Student: How does a nanobody grip a mostly helical surface where greasy leucines and a methionine lie among charged side chains? The target is a phosphopantetheine-binding protein from Patulibacter.

Target sequence: MTPAETSPVPRTIEELRRTVGGLVGEDPDAISDDDDLVLDWALDSVRAMTFVGGLRKAGVEVTLLELTEAPTLSAWWALISARADGAR

Starting nanobody: QVQLQESGGGLVQAGGSLRLSCTYSGQDFIILELGWFRQAPGKERETVATIDFEDGITQYADAVKGRFTISRDNAKDTVYLEMNSLKPEDTAVYYCASVGLSSGGRLVLNWGQGTQVTVSS

A model of the two together, with the target as the first chain:
């Protein structure tokens, strides 16, 4: 089974938290919901672009600009979940 | 680093049109996406429209679909927001923003200073 066994679209905030841990290279439980993922956690640009690409291919129309504009786990969850409901 | 400058805001009657411009400049940068955001008094800033600089794909907020158009003119280093059928609820400060890569490959977010759009009923 390939590493892509998990869905690229997180279905819960807990799934997103695990994904974000991978994007910043840290323990997911160490990341506060309102931490700045770009400035405080040095978000990996290549992994972030890949994550956005996966979301868009799955019909979740979120952009890199939107994620970097509000670069917190809580803001990402609000955006992704809202757009995922529309994408069915 | 990237510098962004908005222009084209103003006062317009409901049903009217405006075109906003965002001119980008600077050295040692790669822009990945550029877009327009807006913030009305007492509200959180929201996405209006974005354009991807590699493939040209655009995205629009539901509230502006069919009324607003984002486009890019590479010859003028400018991104436009054509706003038609304006409504009082479109009243806001409109900001141009970009995300790109620095020469070191880090994500960098840049903002313009904003331009006021006021739509009177």

Tutor: It has to cover the nonpolar groups while leaving the polar ones with partners or water. Every structure and outcome here is computed, with no laboratory measurement. Numbering is sequential along each chain, and each mutant is compared with its parent, the best design so far.

Student: Is Glu33→Gln + Leu101→Tyr + Leu107→Met a gain or a loss for binding?

Tutor: A predicted loss. Binder Gln33 keeps the hydrogen bonds to the backbone of target Leu64 and Leu65 but leaves Thr63. Met107 trades target Leu64 for Val38 and Thr68, while Tyr101 still only grazes target Ser45. No single substitution can be blamed.

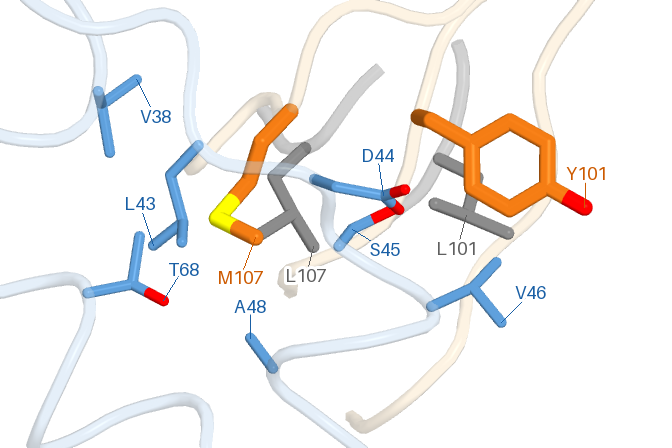
Leu107→Met and Leu101→Tyr near target Val38, Leu43, Ser45 and Thr68, with old side chains gray, new ones orange and target residues blue. Dashes in these pictures mark polar contacts in a single prediction; the text follows the consensus of the predictions, so the two can differ.

Student: Gain, loss or no change from Leu32→Tyr + Ser98→Phe + Leu101→Val?

Tutor: A large computed loss. Binder Tyr32 settles against target Met49 and Leu64, Val101 meets target Ser45, and Gly105 gains a backbone hydrogen bond there. Phe98 hardly reaches target Leu65. These contacts don't explain the drop.

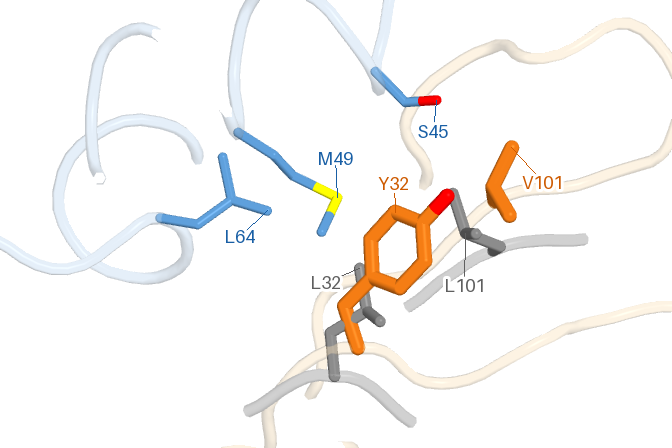
Leu32→Tyr and Leu101→Val with target Ser45, Met49 and Leu64.

Student: Tell me if Leu107→Val compromises binding.

Tutor: Yes, severely, in the prediction. This CDR3 leucine lies against target Leu43, Ser45 and Leu64. Valine loses Leu64, and binder Phe37 leaves target Glu69. A shorter side chain, branched close to the backbone, probably fills this spot poorly.

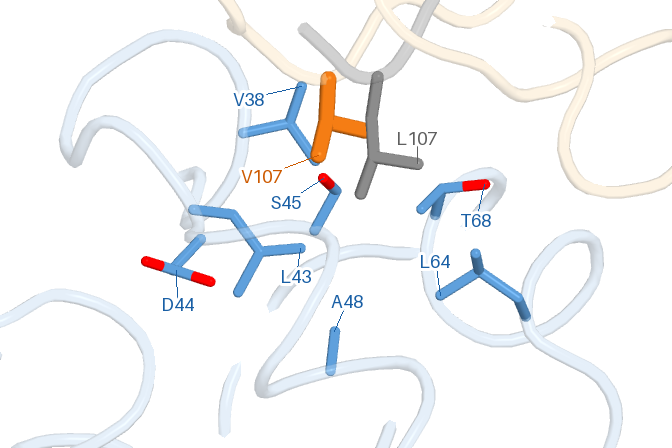
Leu107→Val with target Leu43, Ser45 and Leu64.

Student: Should Leu32→Tyr alone keep, gain or lose binding?

Tutor: It is likely to keep it. The CDR1 ring rests on target Met49 and Leu64, which leucine only brushes, while binder Leu107 loses Leu64. The earlier triple's drop therefore seems to involve its other substitutions.

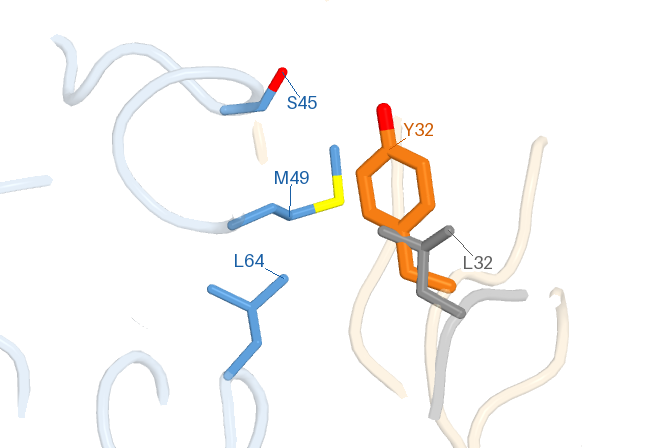
Leu32→Tyr with target Ser45, Met49 and Leu64.

Student: Is Leu34→Met a weaker or stronger partner?

Tutor: Neither, by prediction. Both side chains at this CDR1 position merely skim target Leu65. A salt bridge appears between binder Asp52 and target Arg56, without evident benefit.

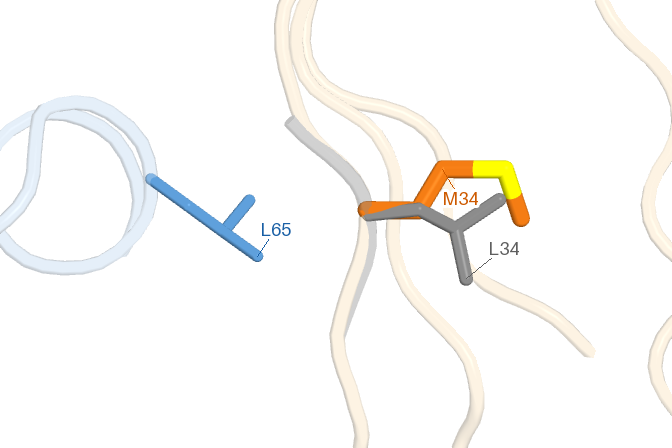
Leu34→Met beside target Leu65.

Student: True or false: Glu33→Val costs some binding.

Tutor: True, as modelled. The binder's glutamate accepts hydrogen bonds from the backbone of target Leu64 and Leu65. Valine still touches Leu65 but cannot make those bonds, probably leaving the amides without a partner. Both it and binder Gln59 also lose target Thr63.

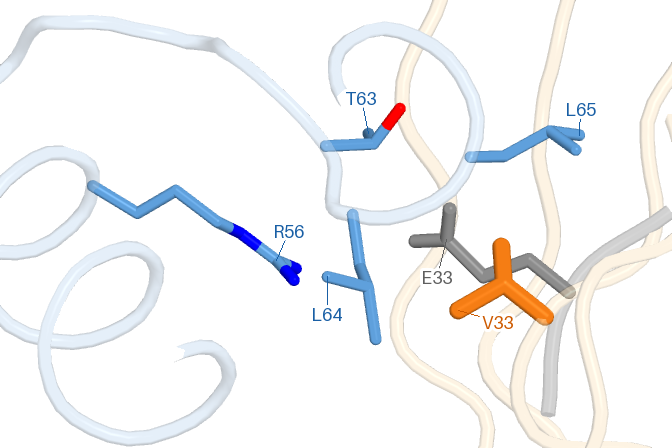
Glu33→Val with target Thr63, Leu64 and Leu65.

Student: Is Val99→Ile a gain or a loss?

Tutor: A predicted wash. Either CDR3 side chain sits against target Leu64, Leu65 and Thr68. The extra carbon reaches no new partner, and binder Leu107 slips off Leu64. The starting design remains the parent.

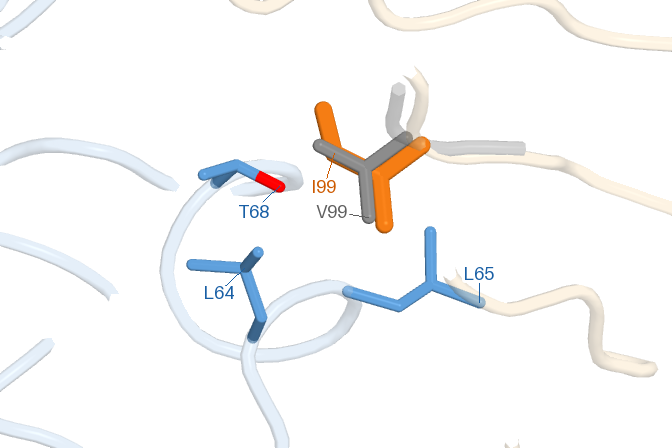
Val99→Ile with target Leu64, Leu65 and Thr68.

Student: Gain, loss or no change from Asp52→Leu?

Tutor: A computed gain, making this the new parent. The CDR2 aspartate only grazes target Arg56, whereas leucine lies against target Met49. Nonpolar contact with methionine is plausibly worth more than a loosely paired charge. Binder Thr50 also reaches target Thr63, although Phe37 and Leu107 lose target Glu69 and Leu64, respectively.

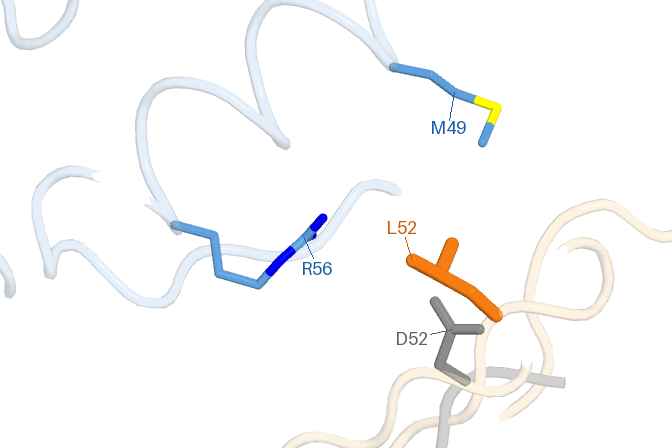
Asp52→Leu with target Met49 and Arg56.

Student: Tell me if Arg106→Gln compromises binding.

Tutor: No, predicted binding is intact, and the parent stays. The CDR3 arginine skims target Val38, Leu39 and Ala42, and glutamine skims only Val38. The charge seems to contribute little at this edge.

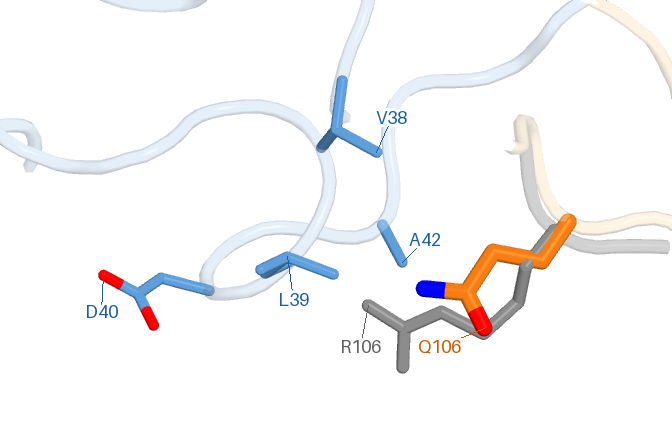
Arg106→Gln near target Val38, Leu39 and Ala42.

Student: Should Leu107→Lys keep, gain or lose binding?

Tutor: It is expected to lose a great deal. The parent's leucine lies against target Leu43 and Ser45, but the mutant has no reliably placed complex. Burying a charge in such oily surroundings is probably costly.

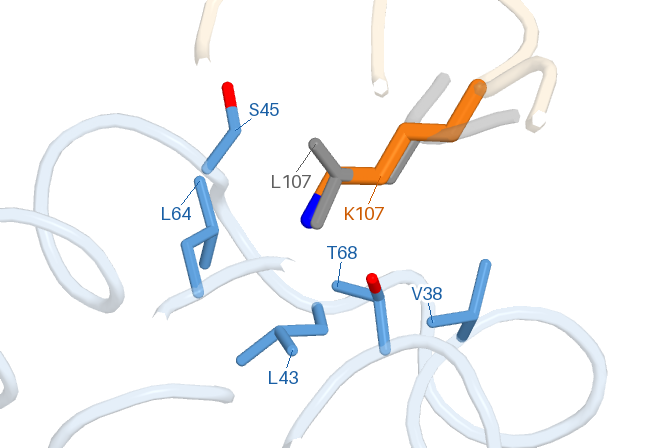
Leu107→Lys with target Val38, Leu43, Ser45 and Leu64.

Student: Is Leu101→Ala a weaker or stronger partner?

Tutor: Stronger, by prediction, and it becomes the parent. Both side chains scarcely reach target Ser45, but the backbone of binder Gly105 now hydrogen-bonds to that serine. Binder Glu33 also gains packing against target Leu64, while Leu107 leaves target Leu43. Less bulk may let CDR3 settle, though the losing Val101 triple also gains a Gly105 bond, so that alone guarantees nothing.

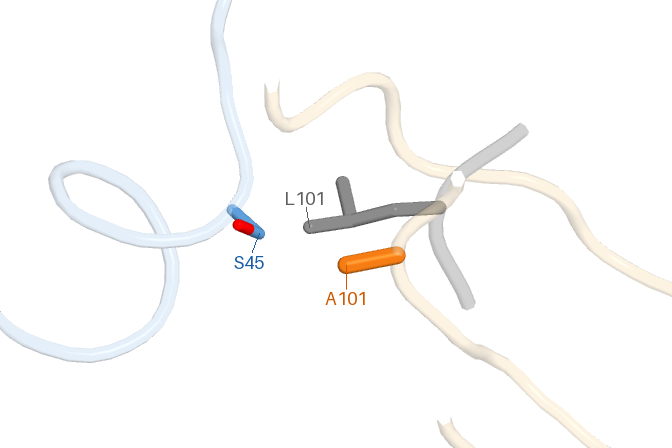
Leu101→Ala beside target Ser45.

Student: True or false: Glu33→Phe + Thr50→Asn + Leu107→Ile costs some binding.

Tutor: True, with a large predicted loss and no dependable binding arrangement. In the parent, binder Glu33 bonds to the target backbone and pairs with target Arg56, Thr50 touches target Thr63, and Leu107 meets target Val38, Asp44, Ser45 and Leu64. Phenylalanine cannot replace those polar bonds, but the three effects are inseparable.

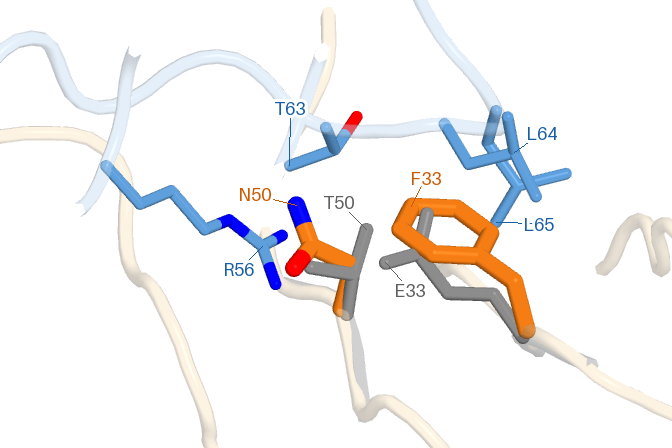
Glu33→Phe and Thr50→Asn, with the mutant laid onto the parent's pose, near target Arg56, Thr63, Leu64 and Leu65.

Student: On this parent, is Leu107→Lys a gain or a loss?

Tutor: A large predicted loss. The nanobody docks differently, and lysine only brushes target Leu65 in place of leucine's contacts with Val38, Asp44, Ser45 and Leu64. Even the nearby target aspartate apparently cannot make a positive charge welcome.

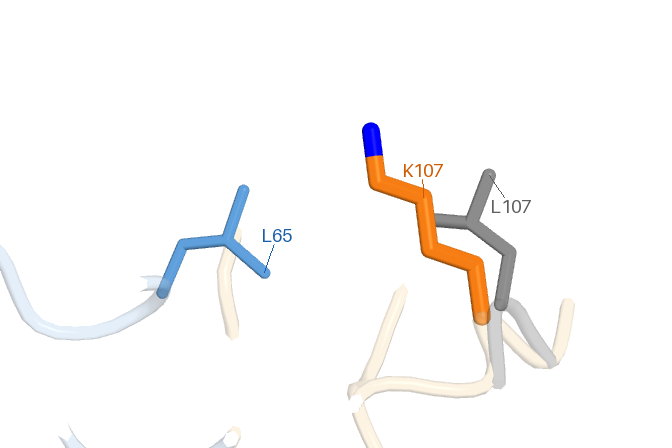
Leu107→Lys near target Leu65, with the parent laid onto the new pose.

Student: Gain, loss or no change from Leu32→Phe + Ala97→Arg + Ser98→Asn?

Tutor: A computed loss. Binder Phe32 adds target Ser45 and Met49 to its Leu64 contact, Arg97 meets target Leu65 and forms a salt bridge with Glu69, and Asn98 stays marginal. However, framework Thr47 loses its hydrogen bond and packing with target Glu66, and binder Gln59 leaves target Thr63. The new contacts may displace more useful ones.

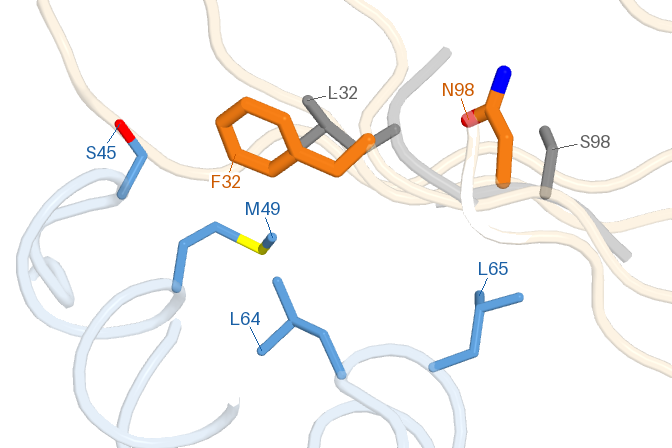
Leu32→Phe and Ser98→Asn with target Ser45, Met49, Leu64 and Leu65.

Student: Tell me if Leu34→Met + Ile57→Tyr + Arg106→Gln compromises binding.

Tutor: It doesn't; predicted binding strengthens, and all three carry forward. Isoleucine only grazes target Arg56, whereas Tyr57 in CDR2 lies against Arg56 and Glu61 and hydrogen-bonds to the latter. Binder Asp55 gains a salt bridge to Arg56 as Gln59 loses its hydrogen bond there. Met34 and Gln106 remain peripheral, and each is neutral alone on an earlier parent. That points toward tyrosine, though no mutant isolates it.

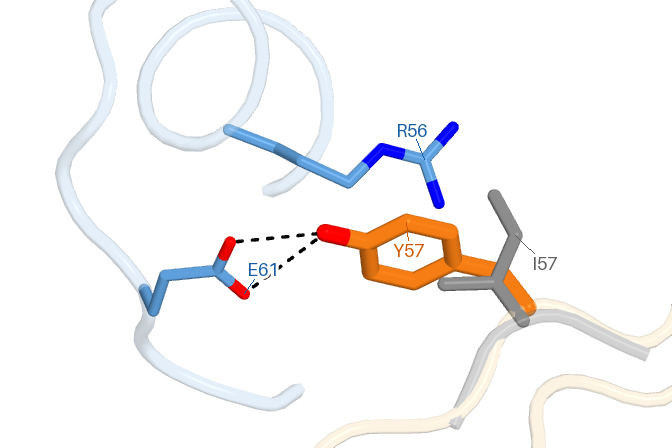
Ile57→Tyr with target Arg56 and Glu61.

Student: Should Ala97→Trp keep, gain or lose binding?

Tutor: It is likely to lose. Tryptophan presses against target Leu65, which alanine hardly reaches, and a few contacts appear elsewhere. But binder Glu33 loses its packing on Leu65, and Thr47 lets go of target Glu66, as it does in the Arg97 triple. Bulk at the base of CDR3 may wedge these neighbours away.

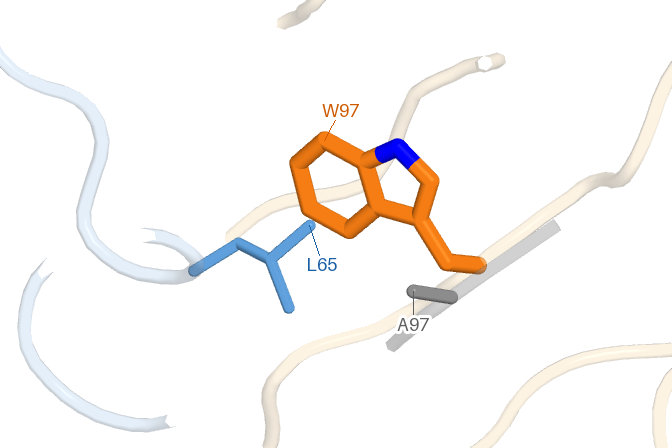
Ala97→Trp beside target Leu65.

Student: Which design is best overall?

Tutor: The one carrying Leu34→Met + Asp52→Leu + Ile57→Tyr + Leu101→Ala + Arg106→Gln. Its interface is modelled confidently, and its predicted binding is far better than the starting design's.

Final sequence: QVQLQESGGGLVQAGGSLRLSCTYSGQDFIILEMGWFRQAPGKERETVATILFEDGYTQYADAVKGRFTISRDNAKDTVYLEMNSLKPEDTAVYYCASVGASSGGQLVLNWGQGTQVTVSS

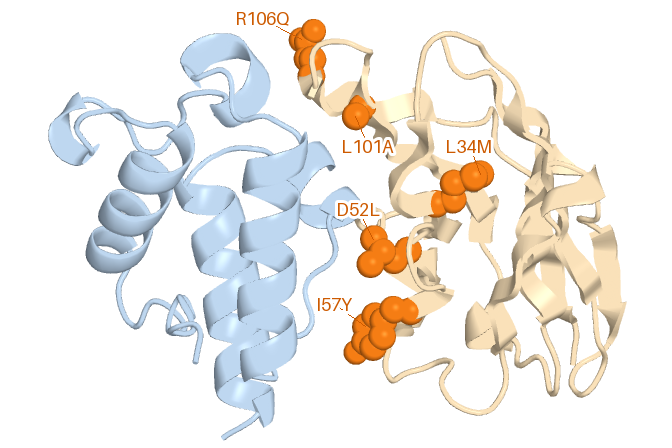
The final complex, with the target pale blue, the binder pale orange and the side chains that differ from the start as orange spheres.

Student: What does this target want from a binder?

Tutor: The predictions favor nonpolar cover with precisely placed polar partners. Binder Leu107 fits among target Val38, Ser45 and Leu64, while Val99 or isoleucine covers target Leu64, Leu65 and Thr68. Binder Glu33 satisfies the backbone at those two leucines, and Leu52 covers target Met49.

Around them, the favored design sets binder Tyr57 and Asp55 against target Glu61 and Arg56, Thr47 against target Glu66, and Arg45 against target Glu69. Small alanines suit binder positions 97 and 101, while 32, 34 and 106 tolerate the single substitutions tried. The predictions disfavor lysine or valine at 107, a nonpolar residue at 33, and bulk at 97, even when it adds contacts.